# Designing a minibinder for UPF0237 protein Mtc_0294

The target is UPF0237 protein Mtc_0294, from Euryarchaeota.

Target sequence: MAKERAVITVTGVDHPGIIAAITKALADQDVNIEDLSQTIVQGLFTMILIADITDHDLSKLQQTMARVGKKQGVQITVQHEDIFKYMHRV

Starting binder: GERIRRAGDNVELRVRQDGDYADVYLFAYDERGNRVGDDPDEPVFRKDLRRRDGDRIAIVLFALRQNLPEFFPISDDELRELIRWAKERVRRLQ

Backbone model:
């Protein structure tokens, strides 16, 4: 089965529990995290996760992450890795 | 060593090797040439040079630009060139 990945981007005001809420939601759907990068961009907490979504429903994951983001007061965006491949083709 | 690439007048990418890792830093500049925001103490991405894991640098830079565009006011072409440069710089360190 070909491997599929999603990029999950989190931005907002940092507080305890953000990472825990995101990782629990991913674990509940059996989604594995392959990589995580975090930094502060002009005072804004920013985290980028790369997740293995092979055999998972992207739309369902997007809806789950939007709900988690609303509850945690952060913005969460989920994009299929193909978005980058499309942007490379001009 | 440290290598530097600007995208237009507004964005600068720096890649610094730290042993088996390459630290990637991203800076923004205003129209006066002053750096926007605080000096970064941490890289936006830390690449393990022992792994050939595809487009991880490109994915991170693309996601940052797409989700924080007001801090990185560069064109799509400028972003692509910055990404191409970063991937080549890392490749040369491997």
């Amino acid at each position: 089965m070909a491997k599929e990945r999603a990029v999950i981007t989190v931005t907002g005001v940092d507080h305890p529990g953000i990472i825990a809420a995101i990782t629990k939601a991913l674990a509940d759907q059996d989604v594995n995290i392959e990589d995580l990068s975090q930094t502060i961009v002009q005072g804004l907490f920013t985290m980028i996760l790369i997740a293995d979504i092979t055999d998972h429903d992207l739309s369902k994951l997007q809806q789950t992450m939007a709900r988690v983001g609303k509850k945690q007061g952060v913005q969460i965006t989920v994009q299929h890795e193909d978005i980058f491949k499309y942007m490379h083709r001009v | 060593g440290e290598r530097i690439r600007r995208a237009g007048d507004n964005v600068e990418l720096r890649v610094r090797q730290d042993g088996d890792y390459a630290d990637v830093y991203l800076f923004a500049y205003d129209e006066r040439g002053n750096r926007v925001g605080d000096d970064p103490d941490e890289p936006v991405f830390r690449k393990d040079l022992r792994r050939r894991d595809g487009d991880r640098i490109a994915i991170v830079l693309f996601a940052l630009r797409q989700n924080l565009p007001e801090f990185f006011p560069i064109s799509d072409d400028e972003l692509r060139e910055l990404i191409r440069w970063a991937k080549e710089r890392v490749r040369r360190l491997q």

Every structure and binding effect below is a computed prediction, presumably a reasonable guess, and none has been measured.

## Mutant 1

Does the binder change p.Pro43Ala + p.Asp76Arg help, hurt or make no difference? Binder loop residue Pro43 grazes target Gln38 and Thr39, while Asp76, in the binder's helix 2, rests on target Met87.

It is predicted to be about neutral, so the starting design remains the baseline. Ala43 still grazes target Gln38, and Arg76 finds no lasting partner. Neither original side chain seems essential, though a new salt bridge from binder Arg51 to target Asp35 could mask a loss.

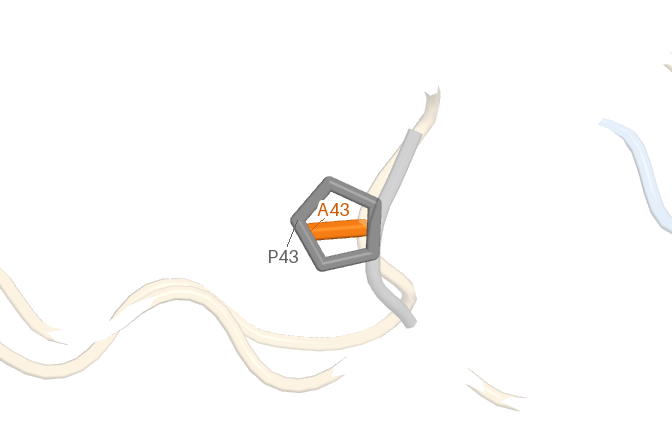
Close-up of p.Pro43Ala, old side chain gray and new orange; target residues, blue in other close-ups, are too distant to appear. These views use one predicted model apiece and draw its polar contacts as dashes; the discussion ignores those that don't recur across predictions.

## Mutant 2

Is p.Arg56Glu + p.Ala58Phe good or bad for binding? In binder helix 1, Arg56 forms salt bridges with target Glu34 and Asp35, touches Ile50 and lies near Arg5. Binder Ala58 has no steady contact.

Bad, by prediction. The binder can no longer be placed reliably. Glutamate plausibly repels the two target acids, although the bulky phenylalanine may share the blame.

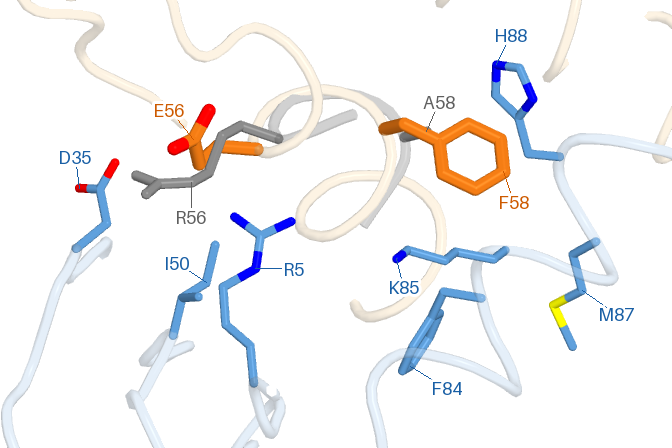
The substitutions p.Arg56Glu + p.Ala58Phe, with target residues including Asp35, Ile50 and His88.

## Mutant 3

If the baseline acquires p.Arg56Pro + p.Phe71Pro, which way does binding move? Binder Arg56 pairs with the target's acids, and loop residue Phe71 lies against target Val41 and Gln42.

Sharply downward, the prediction says. No dependable complex emerges. Proline removes a charge at one site and an aromatic ring at the other, and it may distort helix 1 because it cannot donate a backbone hydrogen bond.

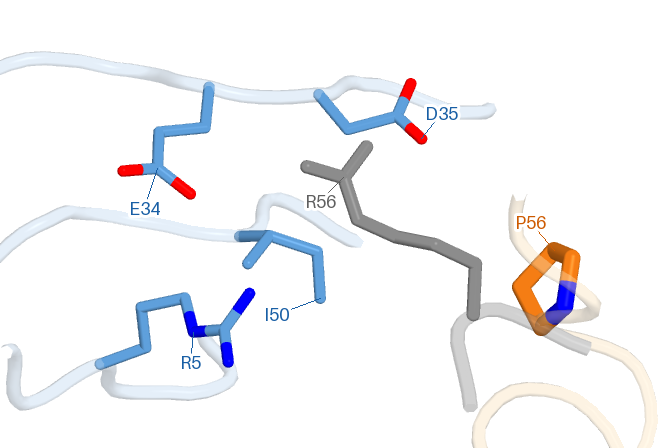
The p.Arg56Pro site beside target Arg5, Glu34, Asp35 and Ile50.

## Mutant 4

So if I introduce p.Phe45Tyr + p.Arg56Tyr + p.Ile59Glu, does binding go down? Phe45, in binder strand 4, brushes target Asp35 and Ser37. In helix 1, Arg56 holds its salt bridges and Ile59 meets target Val7.

Yes, it is predicted to drop. The binder's position becomes uncertain. Losing arginine's charge and putting an acid against a nonpolar valine are both plausible causes.

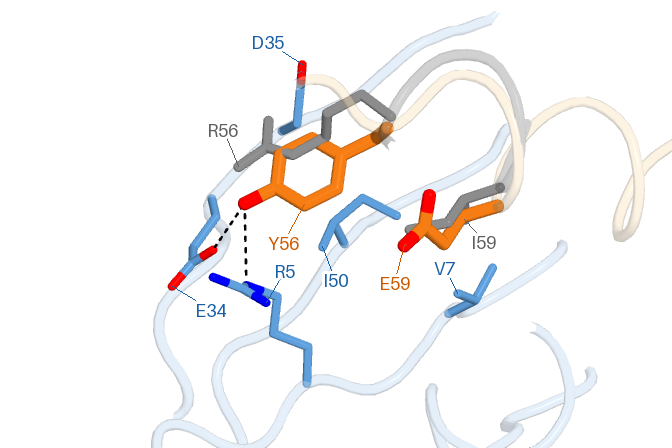
The substitutions p.Arg56Tyr + p.Ile59Glu near target Val7, Glu34, Asp35 and Ile50.

## Mutant 5

How does p.Phe62Ala + p.Asn67Leu + p.Leu68Asn rate: helpful, harmful or neutral? In binder helix 1, Phe62 contacts target Ile83, Phe84 and Met87, and Asn67 hydrogen-bonds to target Thr9 and Thr77. Binder loop residue Leu68 touches target Thr11 and Val41.

It is predicted to help, and all three substitutions enter the baseline. Ala62 still reaches target Phe84 and Met87, Leu67 spreads across target Thr9, Thr11 and Thr46, and Asn68 skims target Val41 and Thr46. Threonines carry methyl groups, so this sheet may welcome leucine, but no single substitution can take the credit.

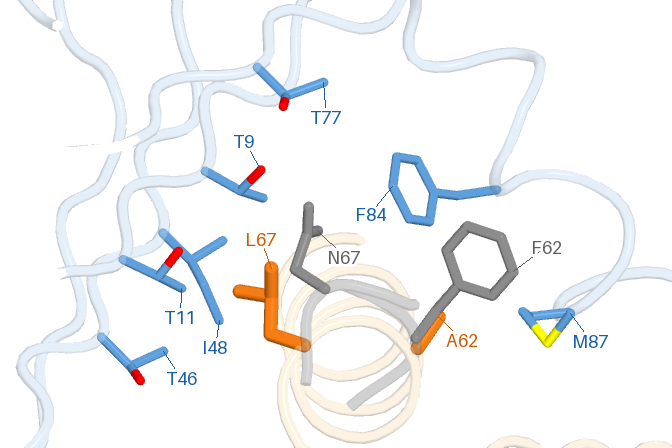
The substitutions p.Phe62Ala + p.Asn67Leu, with target residues including Thr9, Thr11, Thr46, Phe84 and Met87.

## Mutant 6

Good or bad for binding: p.Asp55Glu + p.Arg56Ser? In binder helix 1, Asp55 now leans on target His88, while Arg56 touches target Ile50 and pairs with Asp35.

Bad, in the calculation. Glu55 makes only glancing contacts, and Ser56 touches target Asp35 without a salt bridge. Every replacement of Arg56 accompanies a decline, suggesting that its length and charge matter, though it never changes alone.

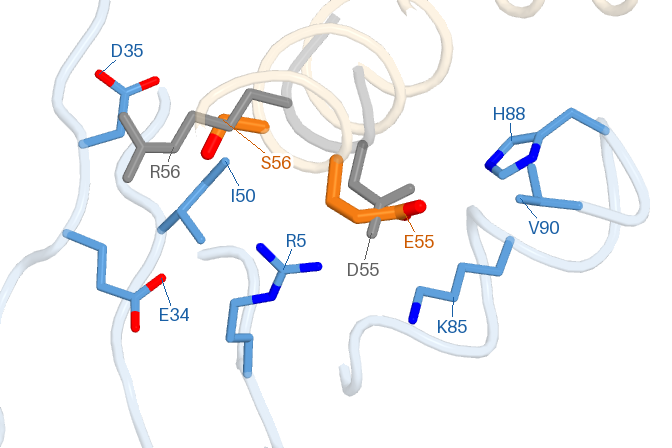
The substitutions p.Asp55Glu + p.Arg56Ser near target Glu34, Asp35, Ile50 and His88.

## Mutant 7

Suppose the baseline takes on p.Asn68Arg + p.Phe71Gln + p.Arg84Met: where does binding go? Binder Asn68 skims target Val41 and Thr46, Phe71 covers target Val41 and Gln42, and Arg84, in helix 2, meets target Val90.

Downward is the prediction. There is no trustworthy arrangement from which to read contacts. Two flexible polar side chains may be poor company for target Val41.

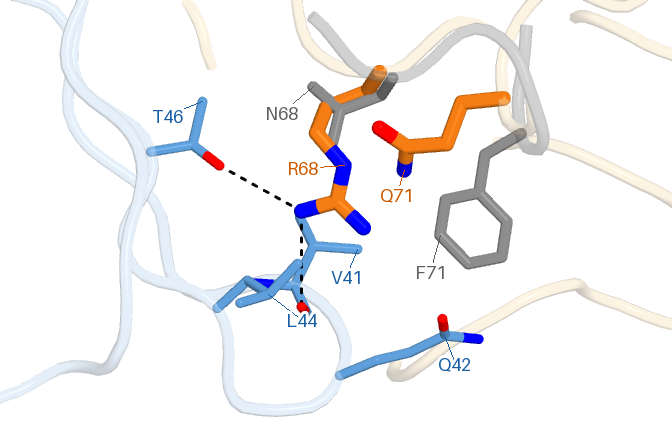
The substitutions p.Asn68Arg + p.Phe71Gln beside target Val41, Gln42, Leu44 and Thr46.

## Mutant 8

If I make p.Asn68Asp + p.Phe71Val + p.Arg80His, does binding fall? Binder Asn68 and Phe71 sit by target Val41, and Arg80, in helix 2, rests on target Val90.

Yes, predicted binding falls. Asp68 grazes target Val41, and Val71 keeps that neighbor but loses target Gln42. His80 touches target Met87 and hydrogen-bonds to its backbone, while binder Ile83 loses that methionine. Reduced packing may outweigh the new bond.

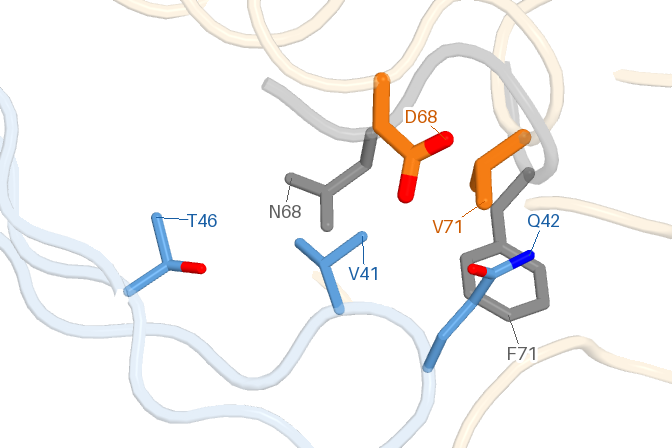
The substitutions p.Asn68Asp + p.Phe71Val with target Val41, Gln42 and Thr46.

## Mutant 9

Does p.Ile83Trp help, hurt or leave things level? Binder Ile83, in helix 2, sits against target Met87.

It is expected to hurt. Trp83 lies on target His88 instead, and binder Leu67 loses target Thr46, although Arg56 regains its salt bridge to target Glu34. The large ring probably fits poorly where isoleucine sits and shifts the binder.

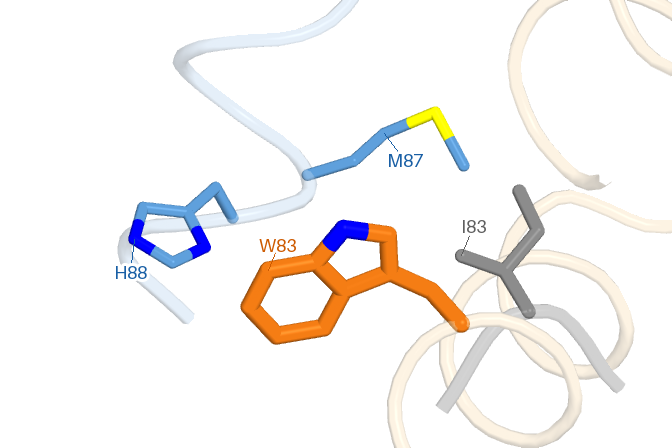
The p.Ile83Trp site beside target Met87 and His88.

## Mutant 10

Would p.Asp55Glu + p.Ile83Asp be good or bad? Binder Asp55 contacts target His88, and binder Ile83 contacts target Met87.

Very bad, as modelled. The prediction fails to settle on a complex. Burying aspartate against methionine is probably costly. Together with the tryptophan result, this suggests that position 83 needs a nonpolar side chain of moderate size.

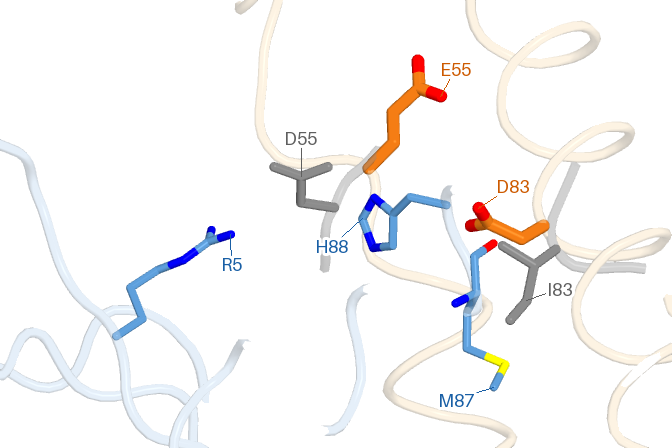
The mutant p.Asp55Glu + p.Ile83Asp laid onto the baseline's pose, with target Arg5, Met87 and His88.

## Mutant 11

Were the baseline to acquire p.Leu64Ala + p.Lys87Glu, which direction would binding take? Leu64, in binder helix 1, presses on target Ile48, and Lys87, in helix 2, hydrogen-bonds to target His88.

Downward, according to the prediction. Ala64 and Glu87 hardly reach those partners. Alanine likely leaves a hydrophobic gap, and charged glutamate cannot donate a hydrogen bond as lysine does. New polar contacts elsewhere apparently fail to compensate.

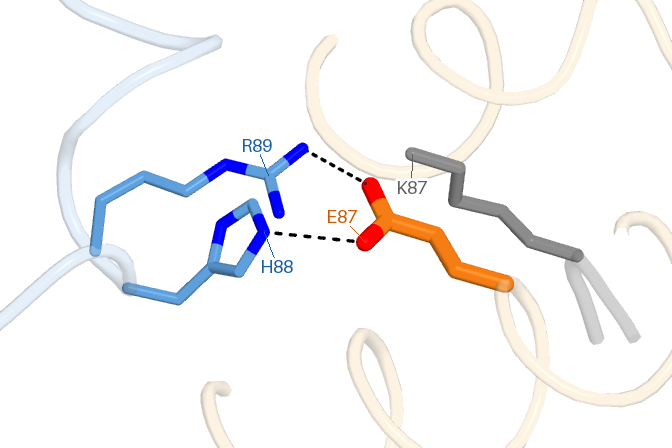
The p.Lys87Glu site near target His88 and Arg89.

## Mutant 12

So with p.Lys47Trp + p.Asn68Gln + p.Arg84Glu, does binding go down? Lys47, in binder strand 4, forms a salt bridge with target Asp35 and a hydrogen bond with Ser37. Binder Asn68 skims target Val41 and Thr46, and Arg84 touches target Val90.

Yes, it is expected to drop. Gln68 gains closer contact with target Val41 and a hydrogen bond to Thr46, but Trp47 has no stable partner and Glu84 only brushes target His88. Losing lysine's polar links may be part of the cost.

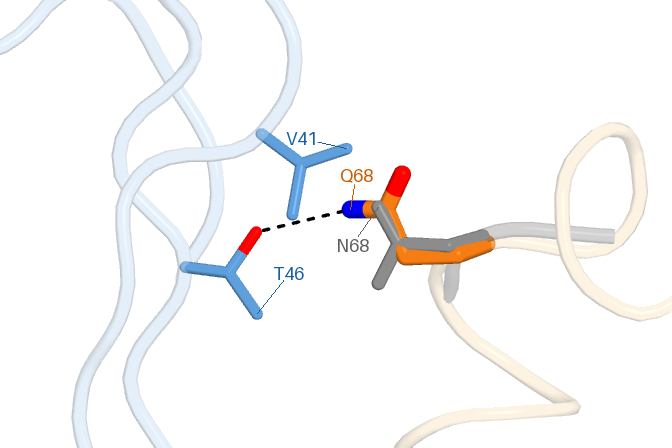
The p.Asn68Gln site with target Val41 and Thr46.

## Mutant 13

Is p.Leu79Asn helpful, harmful or neutral? Leu79, in binder helix 2, nestles against target Met87.

It is predicted to hurt badly. No convincing placement remains. Asparagine's polar amide is probably a poor partner for methionine, and it may also unsettle the binder's own helix packing.

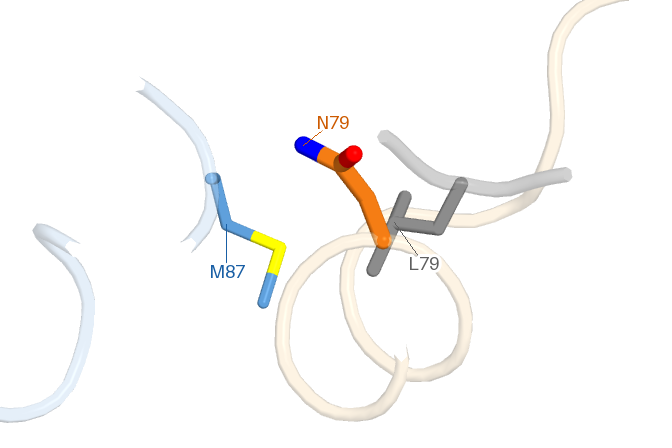
The mutant p.Leu79Asn overlaid on the baseline's pose, beside target Met87.

## Mutant 14

Good or bad: p.Ala58Leu + p.Gln66Asn? In binder helix 1, Ala58 now touches target His88, and Gln66 lightly meets target Gln79 and Phe84.

Very bad for predicted binding. How the chains meet is left unresolved. Like phenylalanine earlier, leucine may be too large for position 58, though the shorter side chain at 66 could contribute.

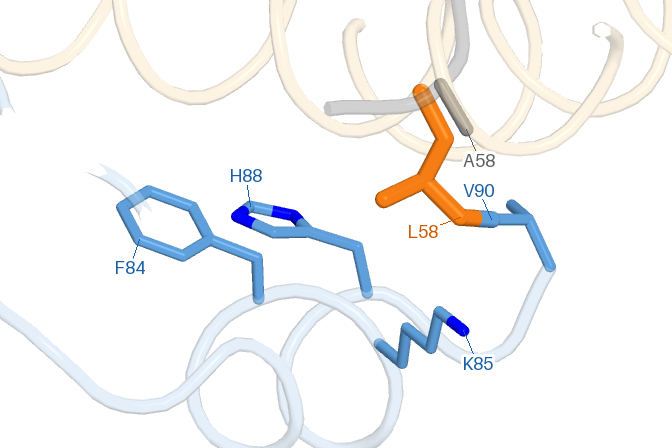
The p.Ala58Leu site among target Phe84, Lys85, His88 and Val90.

## Mutant 15

If the baseline picks up p.Lys87Tyr, where does binding head? Binder Lys87 hydrogen-bonds to target His88.

Downward, by prediction. Tyr87 makes no persistent target contact. As the glutamate mutant also suggests, a flexible, positive hydrogen-bond donor seems to suit the end of the target chain.

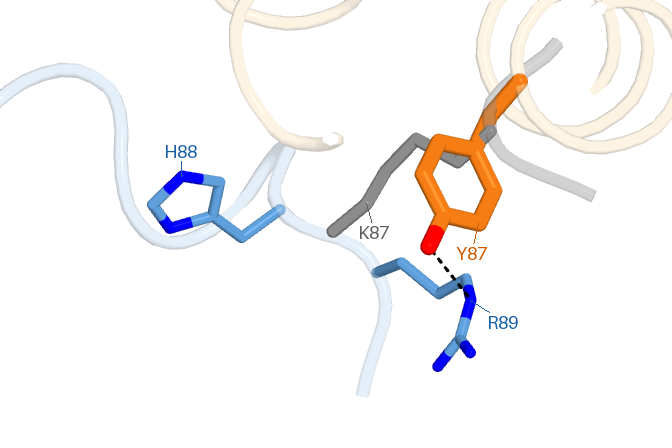
The p.Lys87Tyr site beside target His88 and Arg89.

## Mutant 16

If I introduce p.Ala62Gly + p.Gln66Leu + p.Arg84Val, does binding weaken? Binder Ala62 rests on target Phe84 and Met87, Gln66 grazes target Gln79 and Phe84, and Arg84 meets target Val90.

Yes, it weakens in the calculation. Leu66 settles on target Phe84, but Gly62 and Val84 make only faint contacts, and binder Leu79 and Ile83 both lose target Met87. Looser packing around that methionine is a plausible cause.

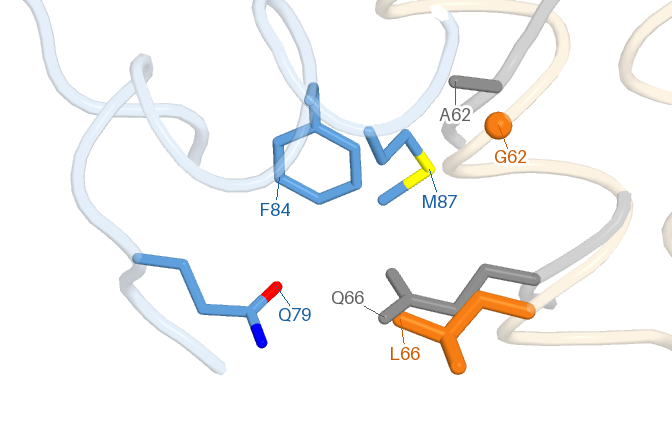
The substitutions p.Ala62Gly + p.Gln66Leu with target Gln79, Phe84 and Met87.

## Mutant 17

How would you rate p.Phe72Leu: helpful, harmful or neutral? Phe72 lies in a binder loop and has no steady target contact.

It is predicted to help greatly, and it joins the baseline. Leu72 has no steady contact either. Elsewhere, binder Asp38, Phe45 and Arg56 gain packing against target Val41, Thr39 and Glu34, respectively, while some contacts with target Gln42 and Met87 disappear. These exchanges do not clearly explain the gain; leucine may act through the binder's own shape.

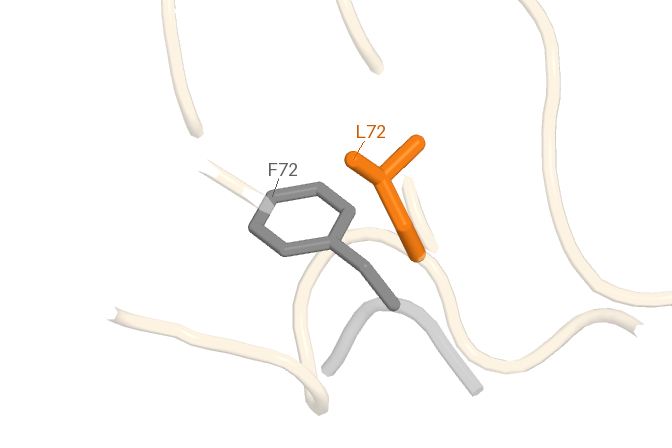
The p.Phe72Leu site, with no target residue near enough to draw.

## Mutant 18

Is p.Ala58Gly + p.Phe71Trp good or bad for binding? In this baseline, binder Ala58 just brushes target His88, and Phe71 lies on target Val41.

Good, as predicted, and both substitutions are kept. Gly58 still brushes target His88, while Trp71 spans target Thr39 and Val41. Binder Ile59 trades target Val7 for His88, and binder Asp76 and Leu79 gain contact with target Met87. The larger ring may cover the sheet better and glycine may allow a closer approach, but their effects are not separated.

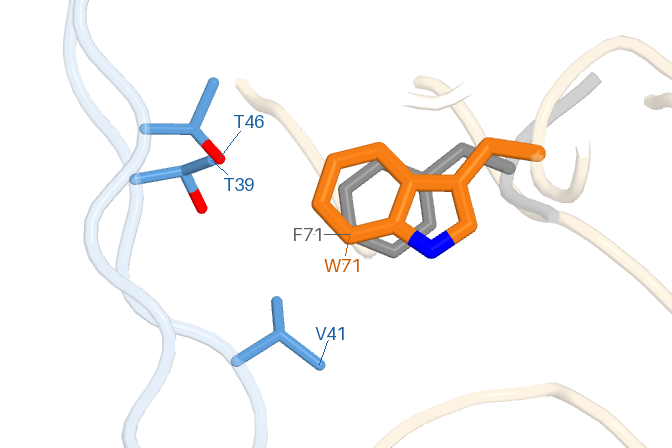
The p.Phe71Trp site with target Thr39, Val41 and Thr46.

## What the target wants from a binder

Mutant 18 is the best design overall and is predicted to bind far better than the start. It carries p.Ala58Gly + p.Phe62Ala + p.Asn67Leu + p.Leu68Asn + p.Phe71Trp + p.Phe72Leu.

Final binder: GERIRRAGDNVELRVRQDGDYADVYLFAYDERGNRVGDDPDEPVFRKDLRRRDGDRIGIVLAALRQLNPEWLPISDDELRELIRWAKERVRRLQ

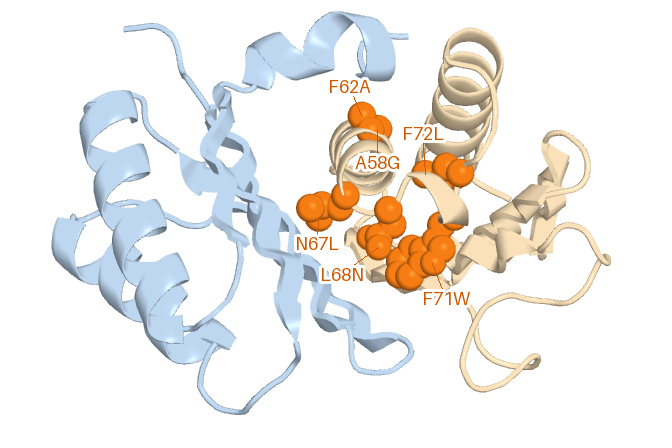
The whole final complex, target pale blue and binder pale orange, with side chains that differ from the start as orange spheres.

The predictions favor nonpolar cover for the target's sheet: binder Ala63 and Leu64 on target Ile48, Leu67 across target Thr9, Thr11 and Thr46, and a large aromatic at 71 over target Thr39 and Val41. Alongside, binder Val44 makes a backbone hydrogen bond to target Thr39, and Asn68 hydrogen-bonds to target Thr46. Long, positive side chains are favored at binder positions 47 and 56, where both pair with target Asp35.

Around target Met87, the predictions favor aliphatic side chains at binder positions 79 and 83, with alanine sufficient at 62. Binder Arg80 and Arg84 lie against target Val90, and Lys87 hydrogen-bonds to the backbone of target His88 and Val90. A small residue is favored at binder position 58, and leucine at 72 despite its lack of direct contact.

The predictions argue against bulk at 58, proline at 56, smaller side chains at 64 or 71, polar ones at 79 or 83, tryptophan at 83, and removing the positive charges at 47, 56 or 87. The evidence is most direct for binder positions 72, 79, 83 and 87, which change alone; the other preferences are inferred from combined substitutions.